# Fitting a minibinder to a Nudix hydrolase domain-containing protein

This site asks one binder to satisfy two kinds of chemistry. The target, a Nudix hydrolase domain-containing protein, presents strands bearing histidines and glutamines next to a patch of phenylalanine, leucine and proline. Covering the nonpolar groups is a matter of shape, whereas any polar group buried along the way needs a partner to replace the water it loses.

Target sequence: MTALVSCDHTSVGVLIFSTAGLLVFERATPPTGIAPVAGHIDQHGSPEQAAIAEVAEEVGLTVTHLHPLLTVWRPNQCRRPGDGEIGHRWWIYQAQATGPLRPSSREVRAPRWIYPDQLQQYAHRTAAYAAGNISEPEFAAQPGLTPVWVRFLHDLRLLTTPGDALAQIDEII

Starting binder, 73 residues: NNLFPTGPEGQARRALVDAISEAHLALPRFMQAVSDFANAGPDDPELIAKLEAVIEALREFIRKLREVIRRAQ

A model of the two together, with the target as the first chain:
């Protein structure tokens, strides 16, 4: 009973805003970086059910409403064993949620609410990493956004990234 | 996610909550546009484009707020 869960080529992502900003955290598992709630659909059923489950599992909040933002395929890496194909179908939601944060120590480090200017600073750090100006250990010690999340937040108009930097970031998602 | 009753009353409530969500998203988009313009120097070749982006984001925020009001009535 030690088989690893394989990649089902799905993921949900969930943006939760409060008056203190967007909920993000440092990922406790690869890929390294700052990210919102995210995870595979697995056996949760629909993407909506997976989004609700992931919010509860990762940060302990109860979703009261989901608003769909984006559905897209991205060729981002996965730590799980797979079938040799790279990428995930993503469903990105905005969620209204209630309750106190109860972060999962297995998945979440340093949860925080941040404003758009902090998102921009994290994106600049990821651009430096993608350009080869920050080593992987340096990035792990003080991360920016997980690369795929720079792409998503750019596309959702929650940050800006110069086109050449975004192209470099896309190459390492 | 079936957080609301089905039928026309449920559709109306979902539409209101969706409008509120869109207004909540329009605010950080506006704030980002403002920050991008505020960080531009007078010699930035994109200065006018950044200011136009602020104006468009503000117009969009106002449109989303008006939609919330319409749905709430």
């Amino acid at each position: 009973m030690t088989a690893l869960v394989s990649c089902d080529h799905t993921s949900v992502g969930v943006l939760i805003f409060s008056t203190a900003g967007l909920l993000v955290f440092e990922r406790a598992t690869p890929p390294t970086g700052i990210a919102p709630v995210a995870g595979h659909i697995d056996q949760h059923g629909s993407p909506e059910q997976a989004a609700i489950a992931e919010v509860a599992e990762e940060v302990g909040l109860t979703v009261t409403h989901l608003h769909p933002l984006l559905t897209v395929w991205r060729p981002n890496q996965c730590r799980r064993p797979g079938d040799g194909e790279i990428g995930h179908r993503w469903w990105i939601y905005q969620a209204q949620a209630t309750g106190p944060l109860r972060p999962s120590s297995r998945e979440v480090r340093a949860p925080r609410w941040i404003y758009p200017d902090q998102l921009q600073q994290y994106a600049h750090r990821t651009a430096a990493y993608a350009a080869g100006n920050i080593s992987e250990p340096e990035f792990a010690a003080q991360p920016g956004l997980t690369p795929v999340w720079v792409r998503f937040l750019h596309d959702l108009r929650l940050l800006t990234t110069p086109g050449d930097a975004l192209a470099q970031i896309d190459e390492i998602i | 996610n079936n957080l609301f009753p089905t039928g026309p009353e449920g559709q109306a409530r979902r539409a209101l909550v969706d409008a509120i969500s869109e207004a909540h998203l329009a605010l950080p988009r506006f704030m980002q546009a403002v920050s991008d313009f505020a960080n531009a120097g007078p010699d930035d070749p994109e200065l006018i484009a950044k200011l136009e982006a602020v104006i468009e984001a503000l117009r969009e925020f106002i449109r989303k707020l008006r939609e919330v009001i319409r749905r709430a009535q």

The binder meets this surface with its N-terminal loop and first helix. Every structure and every effect on binding described here is computed, with no measurement behind it. Each round makes a substitution in the parent, the best binder so far, and is judged against it.

## Round 1: p.Asp18Ser

Asp18, in the binder's first helix, hydrogen-bonds to target His65 and His67 and rests against the latter. With serine, the modelled interaction gets weaker, and the parent stays. The variant has no reliable pose to inspect, but serine is shorter and uncharged, and probably cannot bridge the imidazole rings.

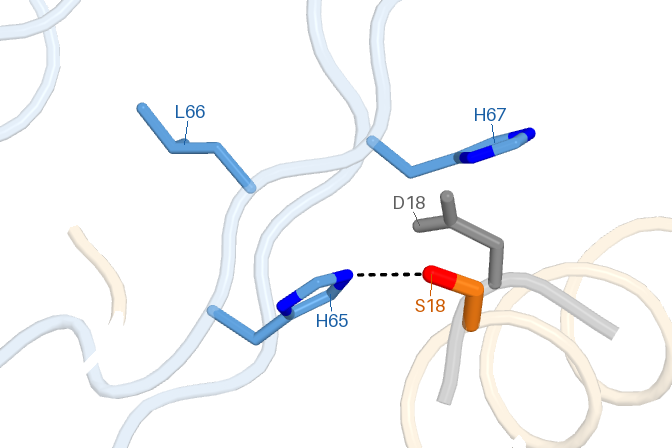
Binder p.Asp18Ser is shown with the old side chain gray, the new one orange, and target His65, Leu66 and His67 blue. The close-ups each come from a single predicted structure, whose polar contacts are dashed; the text follows the consensus of the predictions, so the two can differ.

## Round 2: p.Arg29Leu

Further along the helix, Arg29 hydrogen-bonds to the backbone of target Leu156 and lies against target Arg157, despite their like charges. Leucine makes the modelled interaction far weaker and is dropped. No dependable placement emerges, though leucine's inability to donate that hydrogen bond is a plausible cause.

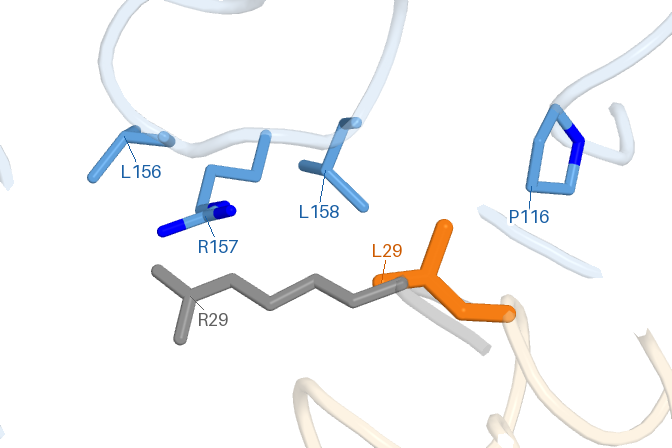
Binder p.Arg29Leu appears beside target Leu156, Arg157 and Leu158.

## Round 3: p.Asn1Tyr

The binder's first residue only grazes target Leu66. The modelled interaction weakens with tyrosine, so asparagine remains. The variant cannot be positioned with confidence, and so marginal an original contact does not explain the loss.

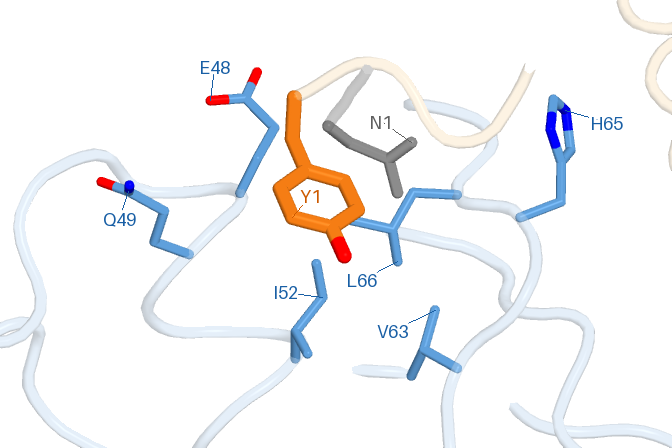
Binder p.Asn1Tyr is drawn with target Glu48, Ile52, His65 and Leu66.

## Round 4: p.Asp18Thr

Threonine now replaces the aspartate that links target His65 and His67. The result is a weaker modelled interaction, and Asp18 stays. The pose is uncertain, but a lone hydroxyl seems a poor substitute for a carboxylate, and β-branching is generally unfavorable in a helix.

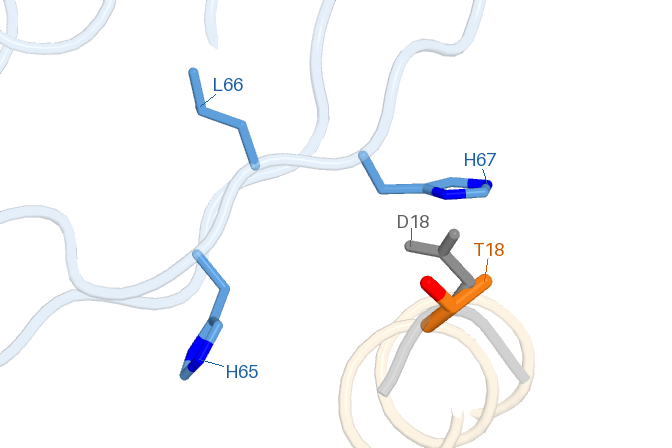
Target His65, Leu66 and His67 accompany binder p.Asp18Thr.

## Round 5: p.Val17Asn

Binder Val17 leans on target His65 from the first helix. With asparagine the modelled interaction gets stronger, and this variant becomes the parent.

Asn17 still lies against His65, and the new contacts arise elsewhere: binder Ser21 hydrogen-bonds to target Gln96, and binder Leu3 reaches target Ile52. Exchanging a branched hydrocarbon for an amide may let the helix settle better against these polar strands.

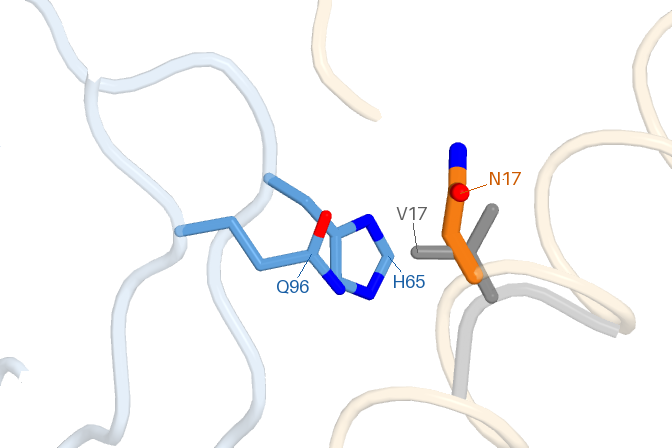
Binder p.Val17Asn is shown with target His65 and Gln96.

## Round 6: p.Pro28Tyr

Pro28 sits within the binder helix, touching target Phe17 and Leu158. Tyrosine makes the modelled interaction far stronger and is carried forward alongside Asn17.

Tyr28 keeps those contacts, extends to target Gly21, Leu22, Tyr115, Pro116 and Leu119, and hydrogen-bonds to the backbone of target Ile114. Binder Leu3 gains target Val63, while binder Gln32 loses target Leu158 and Leu159. The ring probably fills nonpolar space that proline leaves empty, with its hydroxyl finding a polar partner. Removing a proline may also steady the helix.

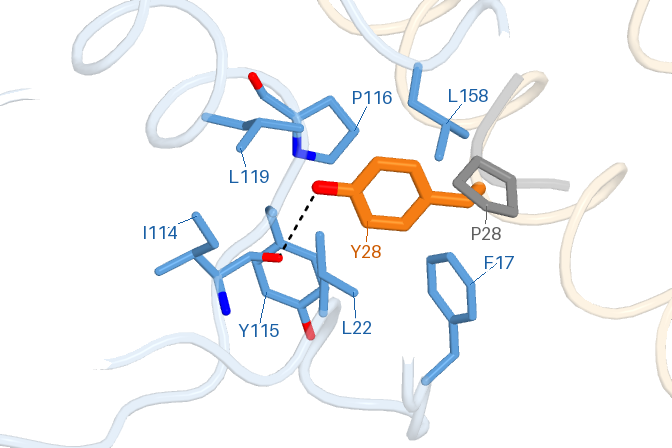
Binder p.Pro28Tyr appears among target Phe17, Leu22, Ile114, Tyr115, Pro116, Leu119 and Leu158.

## Round 7: p.Arg29Leu

This substitution returns in a parent carrying Asn17 and Tyr28, where Arg29 still engages the target's Leu156 backbone and Arg157. The modelled interaction gets weaker, and arginine is retained.

Leu29 merely brushes target Arg157 and Leu158. Binder Gln32 gains a hydrogen bond to the target's Leu158 backbone, but those from binder Glu22 to target His67 and binder Tyr28 to target Ile114 disappear. Arginine's backbone contact apparently helps seat the whole helix, outweighing the nearby positive charge.

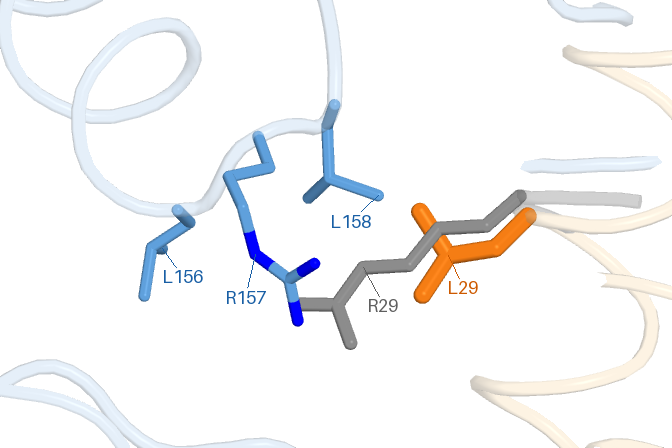
Target Leu156, Arg157 and Leu158 are drawn with binder p.Arg29Leu.

## Round 8: p.Phe4Trp

In the binder's N-terminal loop, Phe4 rests on target Glu48 and Ile52. Tryptophan weakens the modelled interaction and is not kept. It only skims target Thr64 and His65, and binder Leu3 loses target Val63, although binder Gln32 regains target Leu158. The bulkier indole may disturb how the loop lies.

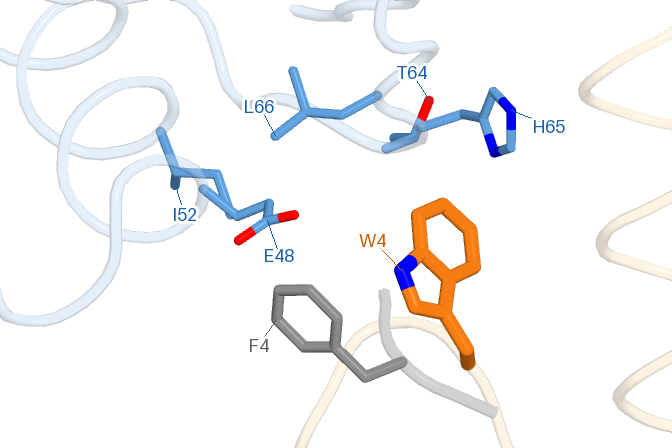
Binder p.Phe4Trp is shown with target Glu48, Ile52, Thr64 and His65.

## Round 9: p.Asn1Arg

In this parent, Asn1 makes glancing contact with target Thr64. The modelled interaction is essentially unchanged by arginine, so the parent stands. Arg1 touches Thr64 just as lightly, and its charge appears to find no partner.

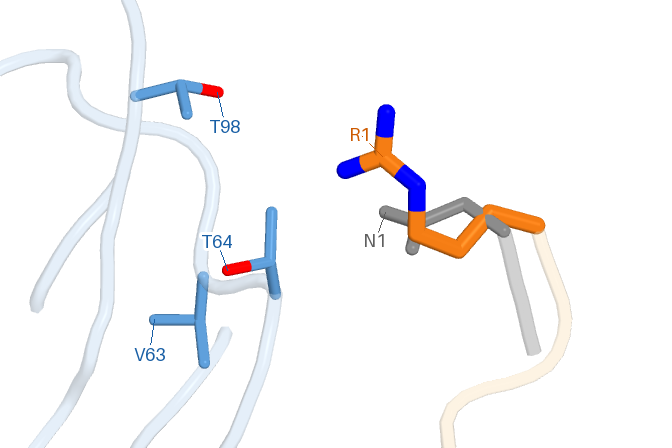
Binder p.Asn1Arg appears with target Val63, Thr64 and Thr98.

## Round 10: p.Leu25Thr

From the binder helix, Leu25 packs against target Phe17, Gln94 and Leu158. Threonine gives a weaker modelled interaction, and leucine stays.

Thr25 hydrogen-bonds to Gln94 but gives up the nonpolar packing, and binder Glu22 loses its hydrogen bond to target His67. The new polar contact, which must compete with water, probably cannot repay those losses.

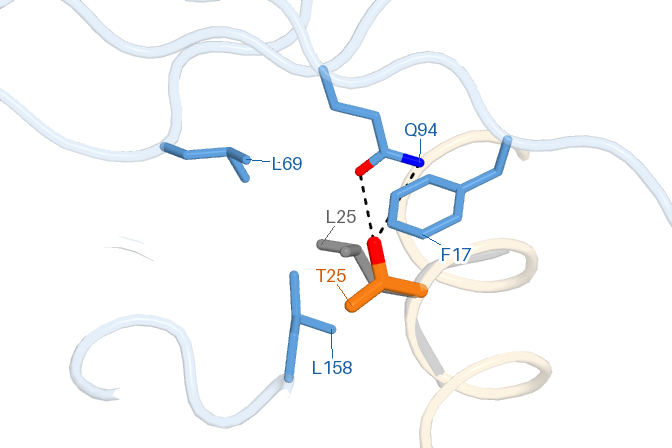
Target Phe17, Leu69, Gln94 and Leu158 are shown with binder p.Leu25Thr.

## Round 11: p.Asp18Gln

Asp18, still bonded to target His65 and His67, is exchanged for a longer, neutral amide. The modelled interaction gets weaker, and the substitution is set aside.

Gln18 touches His67 but hydrogen-bonds to neither histidine. Binder Arg14 leaves target His65, binder Glu22 loses its bond to His67, and binder Tyr28 loses target Tyr115, while binder Gln32 picks up target Leu158. Together with serine and threonine, this suggests that the histidines favor aspartate's particular reach and charge.

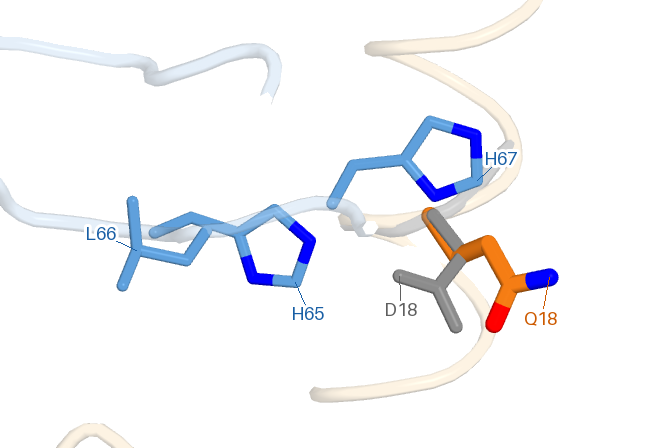
Binder p.Asp18Gln is drawn beside target His65, Leu66 and His67.

## Round 12: p.Arg14Lys

Binder Arg14 lies against target His65 from early in the helix. With lysine, the modelled interaction holds about level, and the parent is retained. Lys14 scarcely reaches the histidine, which suggests that this packing contributes little.

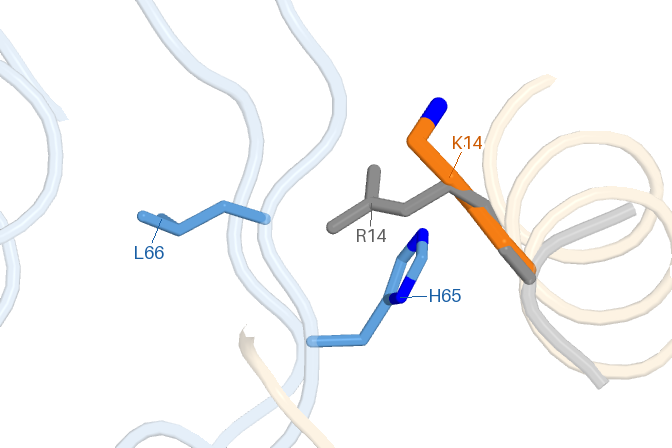
Binder p.Arg14Lys appears with target His65 and Leu66.

## Round 13: p.Gln32Lys

Gln32, a helical turn beyond binder Tyr28, contacts target Pro116. Lysine strengthens the modelled interaction and joins the parent.

Lys32 keeps Pro116 and adds target Leu158, Leu159 and Thr160. No salt bridge appears, so the benefit probably comes from its long, flexible methylene chain lying along the target loop, perhaps with the amino group left in water.

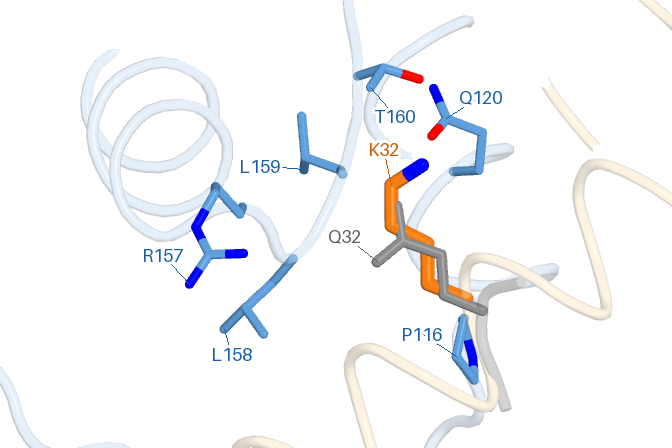
Binder p.Gln32Lys is shown with target Pro116, Leu158, Leu159 and Thr160.

## Round 14: p.Tyr28Gln

Binder Tyr28 spans the target patch around Phe17, Pro116 and Leu158 and bonds to the Ile114 backbone. The modelled interaction becomes far weaker with glutamine, so tyrosine stays. There is no trustworthy pose, but since glutamine can also form hydrogen bonds, the missing ingredients are likely the ring's breadth and reach.

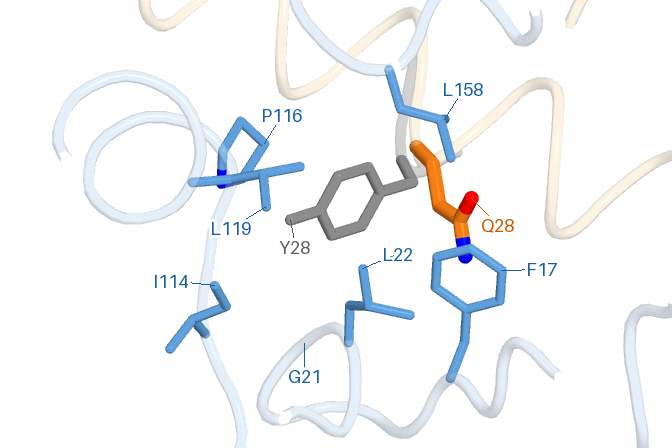
Binder p.Tyr28Gln is laid onto the parent's pose, with target Phe17, Leu22, Ile114, Pro116 and Leu158.

## Round 15: p.Phe4Asn

Phe4, in the binder loop, now packs only against target Glu48. Asparagine leaves the modelled interaction much as it is and is not adopted. Asn4 has no persistent target contact, so the phenyl ring seems dispensable, and tryptophan's penalty more likely reflects added bulk than lost packing at this position.

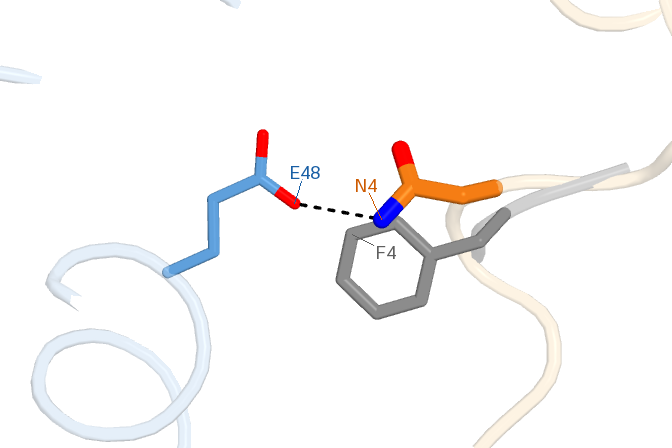
Binder p.Phe4Asn is drawn with target Glu48.

## Round 16: p.Asn39Lys

Asn39, late in the binder's first helix, has no regular partner on the target. Lysine brings no appreciable change in the modelled interaction, and the parent stands. Lys39 does form a salt bridge with target Asp117, but at the edge of an interface, competition from water and lost side-chain freedom may cancel the gain.

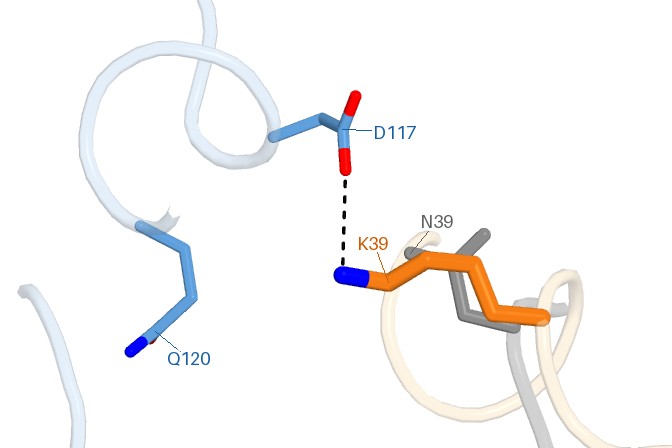
Target Asp117 and Gln120 accompany binder p.Asn39Lys.

## Round 17: p.Lys32Ile

Binder Lys32 runs along target Pro116, Leu158, Leu159 and Thr160. With isoleucine the modelled interaction gets weaker, and lysine is kept. Ile32 retains only Pro116 and Leu158, and binder Tyr28 loses target Tyr115. Reach and flexibility appear to matter more here than hydrophobicity alone.

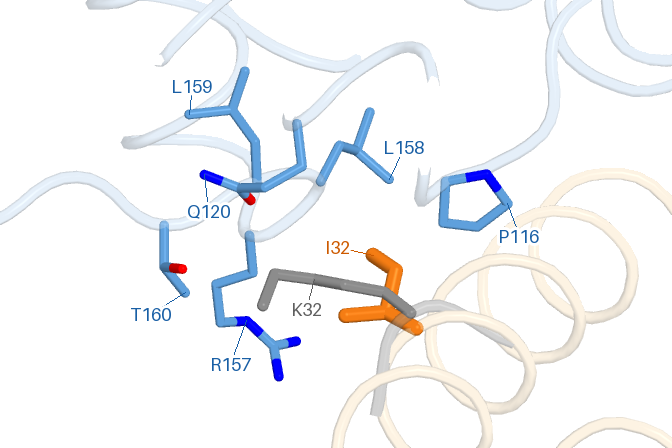
Binder p.Lys32Ile appears beside target Pro116, Leu158, Leu159 and Thr160.

## Round 18: p.Asn1Ile

At the binder's N-terminus, Asn1 now rests on target Thr64. The modelled interaction is about the same with isoleucine, which is not carried forward. Ile1 makes the same contact, apparently gaining nothing from being nonpolar.

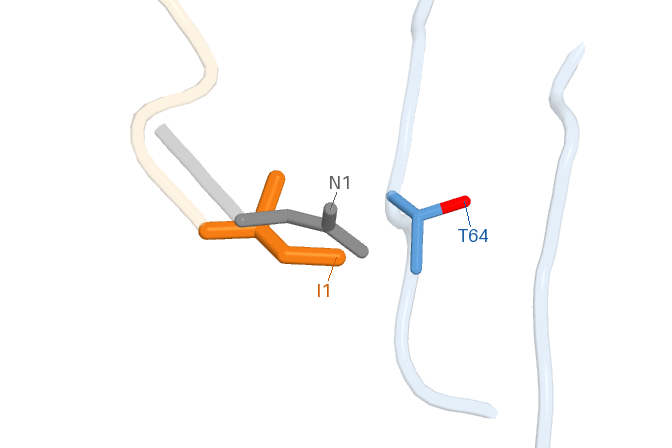
Binder p.Asn1Ile is shown with target Thr64.

## What the target wants from a binder

The best design is p.Val17Asn/p.Pro28Tyr/p.Gln32Lys, with a confidently predicted interface and a modelled interaction far stronger than that of the starting binder.

Final sequence: NNLFPTGPEGQARRALNDAISEAHLALYRFMKAVSDFANAGPDDPELIAKLEAVIEALREFIRKLREVIRRAQ

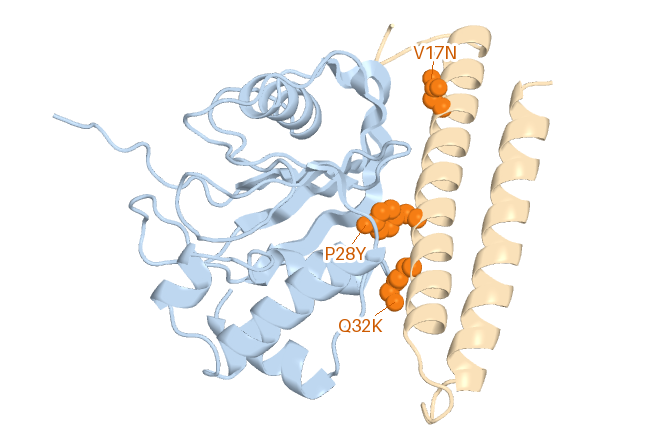
The final complex shows the target in pale blue and the binder in pale orange, with side chains that differ from the start as orange spheres.

The predictions favor a helix whose chemistry changes along its length. Against the target's strands they prefer polar binder residues: aspartate at 18 to bridge target His65 and His67, and asparagine over valine at 17. Binder Ser21 and Glu22 add hydrogen bonds, and Leu3 and Met31 add packing on either side, though none of these is varied here.

Over the nonpolar patch, the predictions favor leucine at binder position 25 and especially tyrosine at 28, which combines broad packing with a backbone hydrogen bond. Along the neighboring target loop they prefer long side chains, with binder Arg29 reaching the backbone and Lys32 lying across the surface.

They disfavor neutral polar replacements for binder Asp18, trading the packing at 25 or 28 for a smaller polar group, shorter branched hydrocarbons at 29 or 32, and added aromatic bulk at 1 or 4. The other peripheral substitutions, even one that forms a salt bridge, leave predicted binding about where it is.